The target is a DUF3795 domain-containing protein: MGLEELKELKELTAPCGLDCFNCPFYLANDNEELRKQIQAGALSGGYTLSEGEAVCKGCRRENGLIPIRRTHELGLCKVYKCISLKDIESCADCSDFPCDNLHPWADLASVVPHNTKVYNLALIRKMGLEKWAQEKAKSVRETYFNHKFDI

The starting nanobody, numbered sequentially along its chain: EVQLQASGGGLVQAGGSLRLSCAASGSGFLVLYMAWYRQSPGKERELVAKSDLVSTYYADSVKGRFTISNDAAKNTVDLQMNSLKPEDTAVYYCNANVFTPPSDDDGGLDVWGQGTQVTVSS

Predicted complex (target, then binder):
Amino acid sequence: MGLEELKELKELTAPCGLDCFNCPFYLANDNEELRKQIQAGALSGGYTLSEGEAVCKGCRRENGLIPIRRTHELGLCKVYKCISLKDIESCADCSDFPCDNLHPWADLASVVPHNTKVYNLALIRKMGLEKWAQEKAKSVRETYFNHKFDI
Amino acid sequence: EVQLQASGGGLVQAGGSLRLSCAASGSGFLVLYMAWYRQSPGKERELVAKSDLVSTYYADSVKGRFTISNDAAKNTVDLQMNSLKPEDTAVYYCNANVFTPPSDDDGGLDVWGQGTQVTVSS
Repeated sequence: MGLEELKELKELTAPCGLDCFNCPFYLANDNEELRKQIQAGALSGGYTLSEGEAVCKGCRRENGLIPIRRTHELGLCKVYKCISLKDIESCADCSDFPCDNLHPWADLASVVPHNTKVYNLALIRKMGLEKWAQEKAKSVRETYFNHKFDI
Repeated sequence: EVQLQASGGGLVQAGGSLRLSCAASGSGFLVLYMAWYRQSPGKERELVAKSDLVSTYYADSVKGRFTISNDAAKNTVDLQMNSLKPEDTAVYYCNANVFTPPSDDDGGLDVWGQGTQVTVSS
């Protein structure tokens, strides 16, 4: 992985362990058809999303106030605020890991794939960001959606 | 409140095809993903296929035979089932994970449709 790709990967891996580079809202920045599908779905569900509300640049670039939080007045992400106050880049670097801010039911926890956060952070701590992104991130997301993991 | 309506089940001979359809209705929601599950007698409910607009996931037992497709503008998901086998006989359930603004703290909600029977005769 090149130096610029690694920098981009770091920007697109949330401090809480979410893989933004696989998120439909992130991918919609460069996929007009996907953005239109998101907007059409919202309209069919009873509200309008502008172009800017139907995409996301990731919480690092959105300074912890991603469009879904702005649109629904949910305030600043607690994890983003926490890592900023501690002057660390990720919960993977935190001496208090894992904590209640990473609880499977904290902060939009019912929105998939939030249940993957702690496992992703643990994998990142063990194998590093690049190796996790290349070898694990996709399979963790797929396993989460399949509701099955056989050991 | 969000409700799911599924249709398209029935009886078909082995090797045949069926198309299941599911629509989400209500107001004030955004569908995050939609899926099809199935349950045979004496077995746990299993994921058949899932789609979140960019990714699709299929159970190994149905890969190459089943196709999930979304129509985001209608909040519908279809499951095209080809080359059906007796082992595909089950009650099929559609599922959606939805975000229901305006919500102060809640993210998504899993919603389930009523099952539809698919029977594949040998």

All structures and changes in binding described here are computed predictions, not laboratory measurements.

In the model, does a nanobody with threonine in place of Ser27 and glutamine in place of Phe29 form a tighter or looser complex? Far looser. In the parent, the starting design, CDR1 residue Phe29 rests on target Gly45 and shares a backbone hydrogen bond with it, while Ser27 only grazes it. The variant has no reliable placement, perhaps because flexible, polar glutamine covers a glycine less well than a flat ring does.

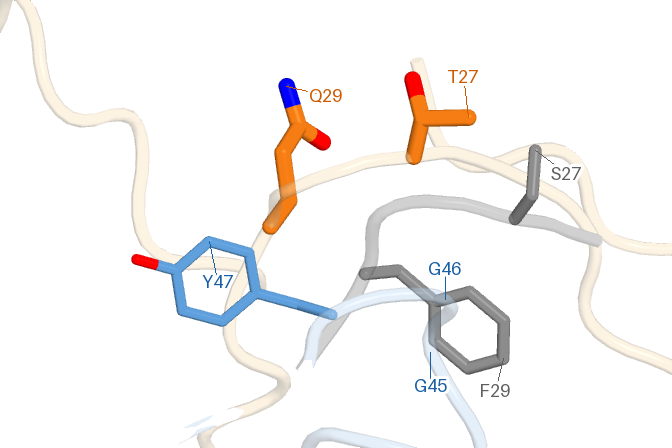
Glutamine in place of Phe29 and threonine in place of Ser27 near target Gly45 and Tyr47, with old side chains gray, new ones orange and target residues blue. The close-ups each come from a single predicted structure, whose polar contacts are dashed; the text follows the consensus of the predictions, so the two can differ.

Is tyrosine in place of Gly28, with serine in place of Phe29, likely to strengthen binding? No, predicted binding weakens. Both original residues hydrogen-bond to target Gly45, backbone to backbone, and the variant finds no dependable pose. Such bonds need no particular side chain, so a changed loop shape or the missing Phe29 ring may be responsible.

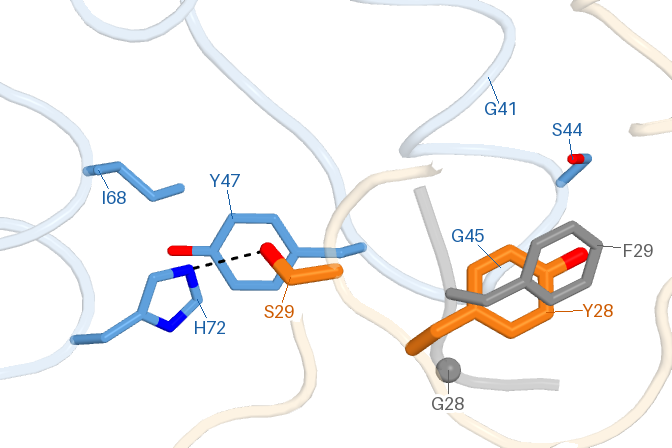
Tyrosine in place of Gly28 and serine in place of Phe29, near target Gly45 and Tyr47.

Do phenylalanine in place of Tyr33 and leucine in place of Asp52 raise, lower or preserve predicted binding? They lower it sharply. The parent's Tyr33 lies against target Phe145, and its Asp52 brushes target Pro24, Arg141 and Phe145. Both swaps remove polar groups, but with no convincing pose for the variant, neither can be singled out.

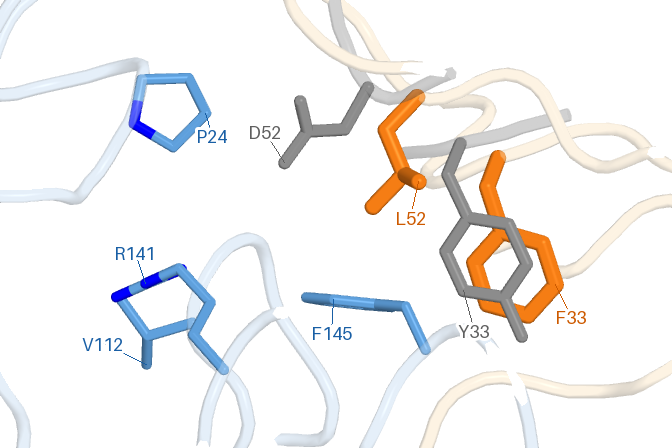
Phenylalanine in place of Tyr33 and leucine in place of Asp52, near target Arg141 and Phe145.

Does the modelled complex tighten or loosen with phenylalanine in place of Leu30, leucine in place of Phe99 and proline in place of Thr100? It tightens, and this variant becomes the parent. Phe30 keeps leucine's contacts with target Phe25, Ala42 and Tyr47 and adds Ile38, plausibly filling this hydrophobic patch better. In CDR3, Leu99 gives up target Ile68 and His72, and position 100 still makes no lasting contact. The pose also shifts, with binder Tyr33 leaving target Phe145 to hydrogen-bond with His114, so no single swap can take the credit.

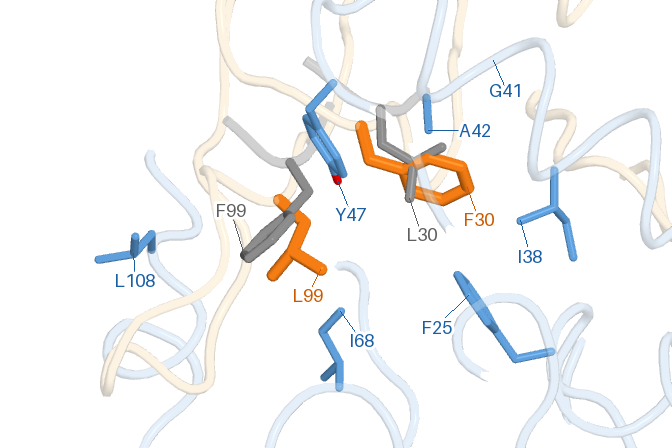
Phenylalanine in place of Leu30 and leucine in place of Phe99, near target Phe25, Ile38, Tyr47 and Ile68.

Are isoleucine in place of Val31, proline in place of Ser103 and histidine in place of Asp106 likely to strengthen binding? No, they are predicted to weaken it. Position 31 remains unengaged, while the others go from glancing to firmer contact: Pro103 meets target Tyr47, and His106 lies on target Leu108 and Ala109, hydrogen-bonding to the former's backbone. However, the binder moves, breaking its Tyr33 bond to target His114 and its Asp52 salt bridge to target Arg141, which may outweigh the gains.

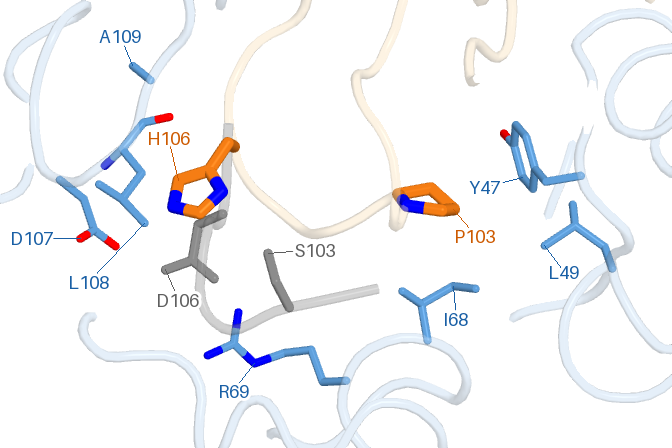
Histidine in place of Asp106 and proline in place of Ser103, near target Tyr47, Leu108 and Ala109.

Is predicted binding raised, lowered or preserved by lysine in place of Phe30, glutamine in place of Pro102 and serine in place of Asp110? It is greatly lowered, and no credible pose remains. In the parent, Phe30 occupies the hydrophobic patch, Pro102 sits against target Ile68 and His72, and Asp110 hardly reaches the target. Burying lysine's charge in that patch is a likely cost, though it is not tested alone.

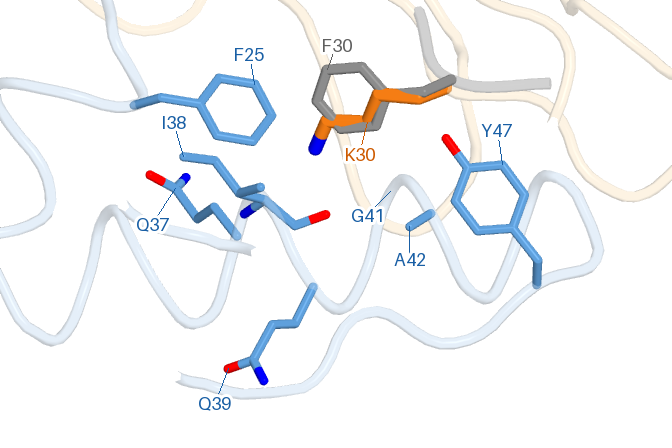
Lysine in place of Phe30, laid onto the parent's pose among target Phe25, Ile38, Ala42 and Tyr47.

Do asparagine in place of Phe29 and tryptophan in place of Pro102 tighten or loosen the computed complex? They loosen it greatly, leaving the binder's position uncertain. One swap removes the ring covering target Gly45, and the other puts a bulky side chain where compact proline meets target Ile68 and His72. Either could disturb the fit.

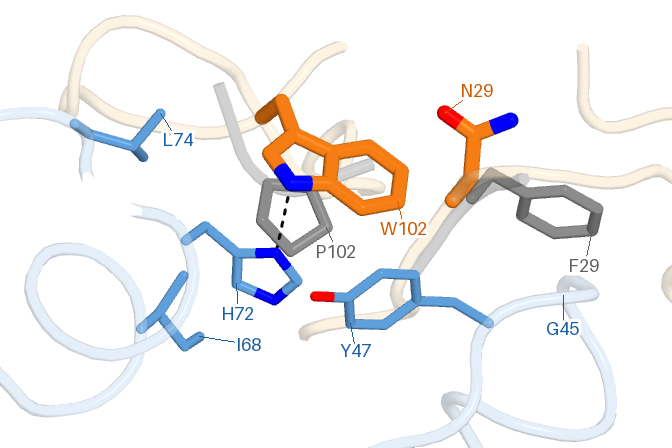
Tryptophan in place of Pro102 and asparagine in place of Phe29, near target Gly45, Ile68 and His72.

Is lysine in place of Gly28, with phenylalanine in place of Leu32, likely to strengthen binding? Yes, predicted binding improves, and both swaps pass into the parent. Lys28 retains the backbone bond to target Gly45, lies along target Tyr47 and hydrogen-bonds to the backbone of target Thr71. This suits a long hydrocarbon stem tipped with a hydrogen-bond donor. Phe32 reaches target Phe25 and Ile68, whereas Leu32 has no stable partner, so both swaps may contribute.

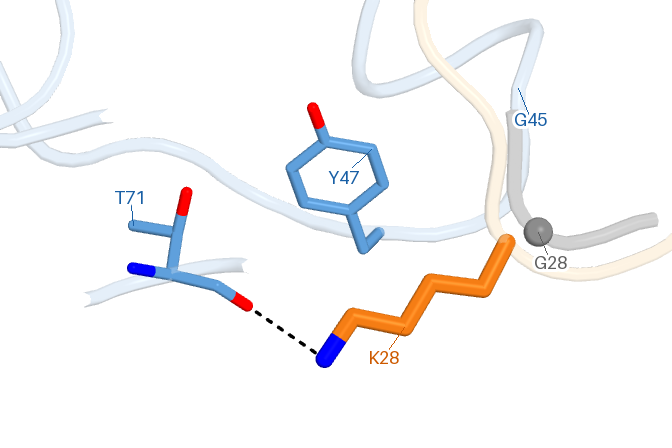
Lysine in place of Gly28, near target Gly45, Tyr47 and Thr71.

Do asparagine in place of Phe30 and arginine in place of Lys50 raise, lower or preserve modelled binding? They lower it steeply, and the model cannot settle on a pose. Small, polar asparagine seems a poor substitute for the ring among target Phe25, Ile38, Ala42 and Tyr47. Arginine could also upset the contact that binder Lys50 makes with target Phe145.

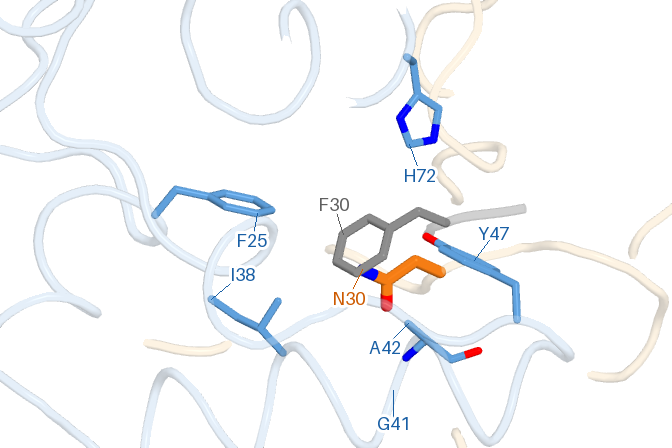
Asparagine in place of Phe30, near target Phe25, Ile38, Ala42 and Tyr47.

With methionine in place of Asp106 and valine in place of Gly107, does the modelled complex tighten or loosen? It loosens. The original residues only skim target Trp105, whereas Val107 presses against it and Met106 meets target Leu108. Binder Leu99 also gains target Val111, so the contacts do not explain the decline.

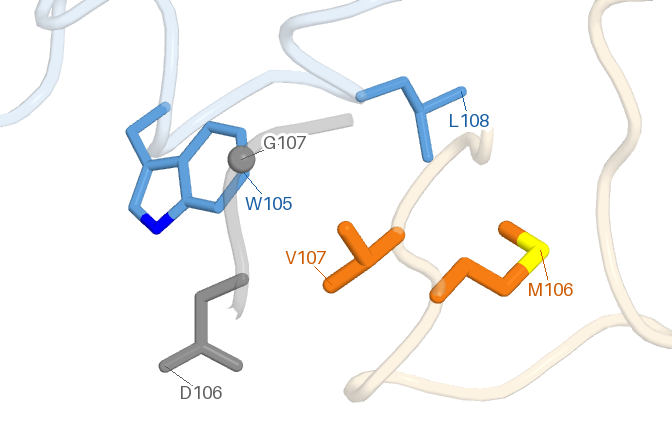
Methionine in place of Asp106 and valine in place of Gly107 near target Trp105 and Leu108, with the parent laid onto the new pose.

Is stronger binding likely with leucine in place of Phe32, glutamine in place of Tyr33 and leucine in place of Gly107? No, weaker binding is predicted. Position 32 trades target Phe25 and Ile68 for Val111 and Val112, Gln33 gains target Phe145, and position 107 stays peripheral. Binder Tyr57 also loses target Asn146, which binder Tyr37 and Leu47 pick up. Losing the Phe32 ring may matter, but these exchanges obscure the cause.

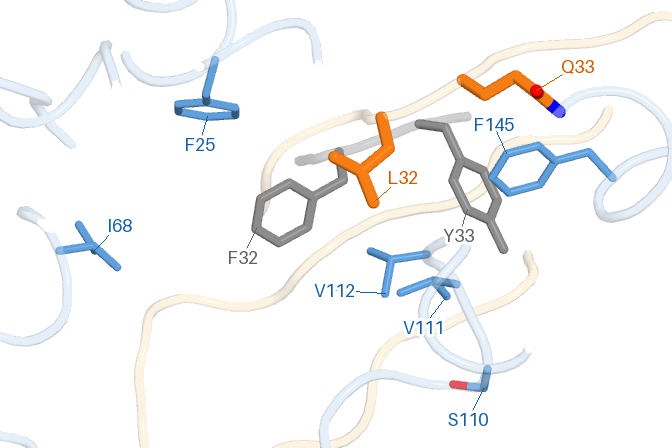
Leucine in place of Phe32 and glutamine in place of Tyr33, near target Phe25, Ile68, Val111 and Phe145.

Does computed binding rise, fall or hold with glycine in place of Lys28, isoleucine in place of Leu53 and tyrosine in place of Pro100? It falls a long way, with no trustworthy pose. Glycine lacks the side chain that reaches target Tyr47 and Thr71, yet earlier parents dock with Gly28. That suggests a further cost from reshaping Leu53, which lies on target Leu34 and Ile38, or from replacing rigid Pro100 near target His72.

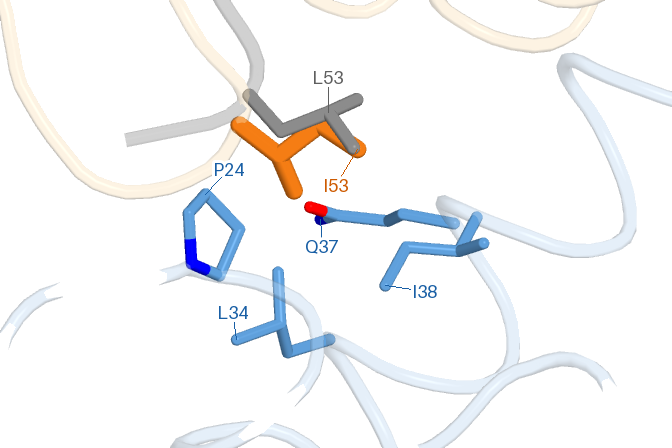
Isoleucine in place of Leu53, near target Pro24, Leu34, Gln37 and Ile38.

In the model, do isoleucine in place of Phe32, phenylalanine in place of Leu53 and glutamate in place of Pro100 tighten or loosen the complex? They loosen it. Phe53 keeps target Leu34 and Ile38 and adds Gln37, but Ile32 loses target Phe25 and Ile68, and Glu100 finds no regular partner. The lost packing, or a more flexible CDR3, may outweigh the larger ring at position 53.

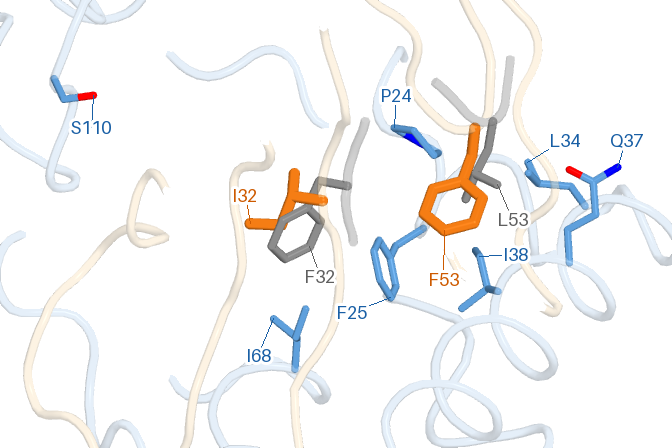
Phenylalanine in place of Leu53 and isoleucine in place of Phe32, near target Phe25, Leu34, Gln37 and Ile38.

Are threonine in place of Phe32, valine in place of Lys50 and tyrosine in place of Leu53 likely to strengthen binding? No, they are predicted to be about neutral, and the parent stays. Thr32 gives up target Phe25 and Ile68 and merely brushes Val112, while Val50 maintains contact with target Phe145. Tyr53 extends beyond target Leu34 and Ile38 to Pro24 and Gln37, possibly compensating. Phe32 is therefore replaceable in at least this combination.

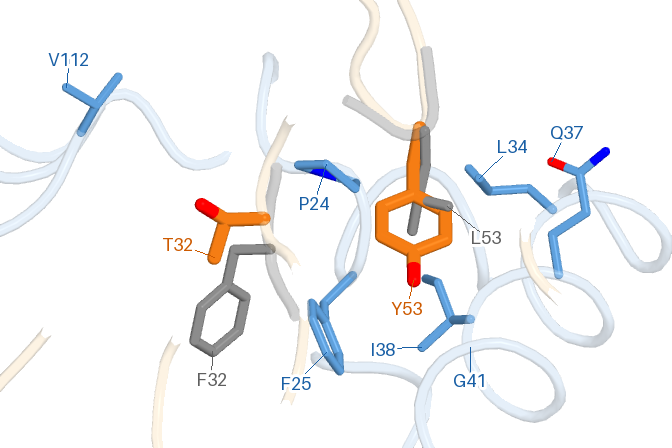
Tyrosine in place of Leu53 and threonine in place of Phe32, near target Pro24, Leu34, Gln37 and Val112.

Do glutamate in place of Lys28 and glycine in place of Tyr57 raise, lower or preserve expected binding? They lower it. Glu28 keeps the backbone bond to target Gly45 but loses Tyr47 and Thr71, consistent with a carboxylate's inability to donate a hydrogen bond to a backbone carbonyl. Gly57 also forfeits tyrosine's contact with target Asn146, so either loss could count.

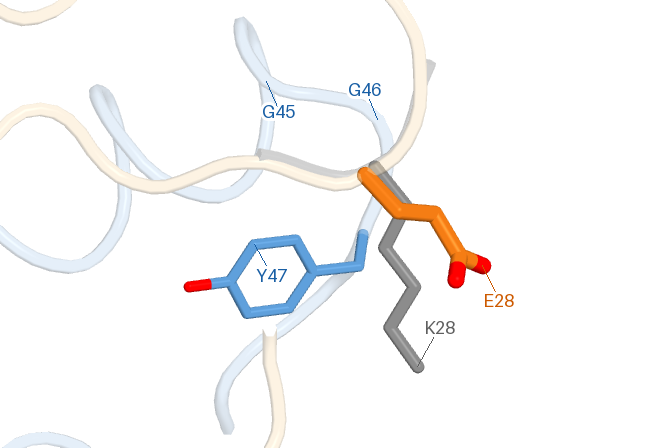
Glutamate in place of Lys28 near target Gly45 and Tyr47, with the parent laid onto the new pose.

Does serine in place of Leu99, with tryptophan in place of Asp106, tighten or loosen the modelled complex? It probably loosens it. Ser99 loses the contact that leucine makes with target Leu74 in this parent, and position 106 goes from grazing target Trp105 to grazing Tyr47 and Ile68. The pose shifts and binder Lys50 leaves target Phe145, so tryptophan's bulk appears to bring little in return.

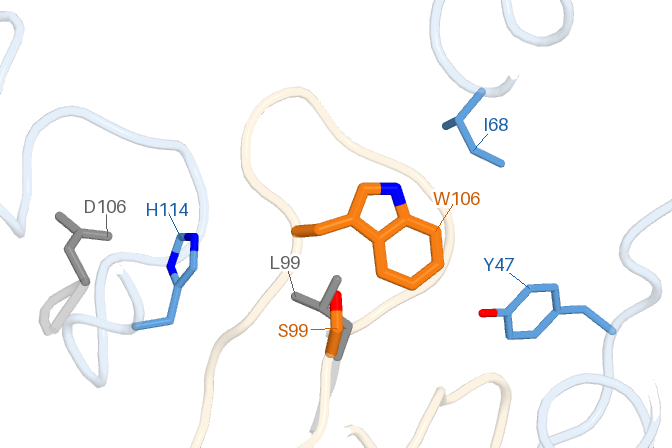
Tryptophan in place of Asp106 and serine in place of Leu99 near target Tyr47 and Ile68, with the parent laid onto the new pose.

Is threonine in place of Asp52, with aspartate in place of Val54, likely to strengthen binding? Yes, the prediction improves, and this variant becomes the parent. Thr52 settles against target Phe145, which Asp52 scarcely reaches, and an uncharged side chain with a methyl group plausibly suits that ring better. Asp54 keeps target Pro24 but loses Leu34. Binder Leu53 likewise leaves target Leu34 and gains Pro24, while framework residues Tyr37 and Leu47 gain target His147 and Asn146, respectively. The benefit cannot be divided between the swaps.

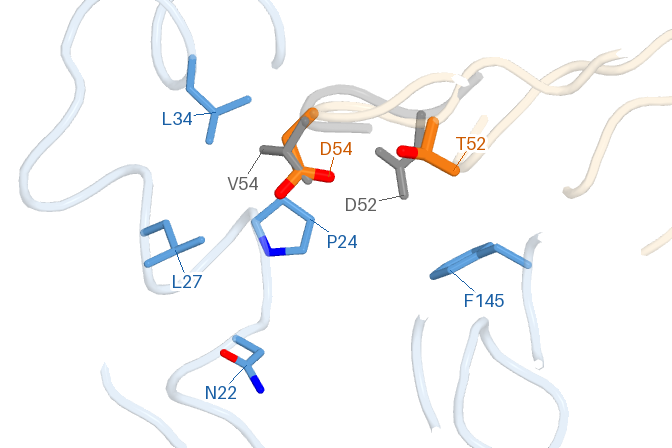
Aspartate in place of Val54 and threonine in place of Asp52, near target Pro24, Leu34 and Phe145.

Is predicted binding raised, lowered or preserved by valine in place of Lys28 and proline in place of Leu99? It is severely lowered, and no dependable pose emerges. Valine cannot reproduce lysine's reach along target Tyr47 to Thr71. Proline replaces a leucine now resting on target Ile68 and Val111, and may also distort CDR3.

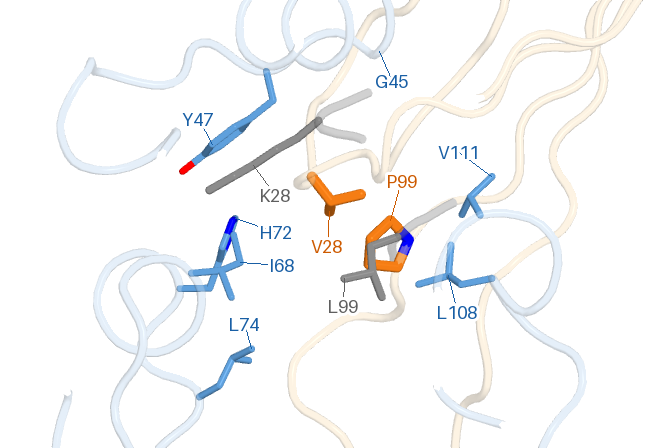
Valine in place of Lys28 and proline in place of Leu99, near target Tyr47, Ile68 and Val111.

The best design, predicted to bind far better than the start, carries Lys28, Phe30, Phe32, Thr52, Asp54, Leu99 and Pro100: EVQLQASGGGLVQAGGSLRLSCAASGSKFFVFYMAWYRQSPGKERELVAKSTLDSTYYADSVKGRFTISNDAAKNTVDLQMNSLKPEDTAVYYCNANVLPPPSDDDGGLDVWGQGTQVTVSS

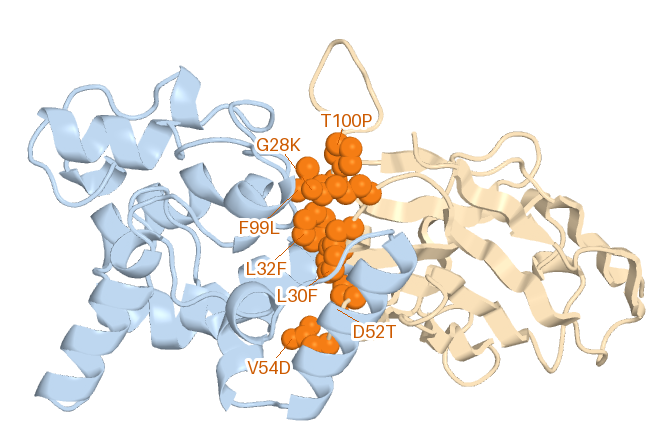
The final complex, with the target pale blue, the binder pale orange and side chains that differ from the start as orange spheres.

The predictions favor a CDR1 that hydrogen-bonds to target Gly45 through the backbone at positions 28 and 29, with a long donor such as lysine at 28 and phenylalanine at 29. They favor aromatic rings at 30 and 32 for the hydrophobic surface around target Phe25, although the ring at 32 is not indispensable.

Elsewhere, they favor a hydrophobic side chain at 53 against target Pro24 and Ile38, threonine at 52 together with aspartate at 54, and leucine at 99 followed by proline. Binder Tyr33, Lys50, Thr52 and Tyr57 gather around target Phe145, while framework residues Tyr37, Leu47 and Asp60 engage target Asn146 through Lys148.

The variants they disfavor include those with polar residues at 29 or 30, replacements for Lys28, Pro100 or Pro102, or larger side chains at 106 and 107, even when these add contacts. Because the swaps come in groups, each of these preferences remains an inference.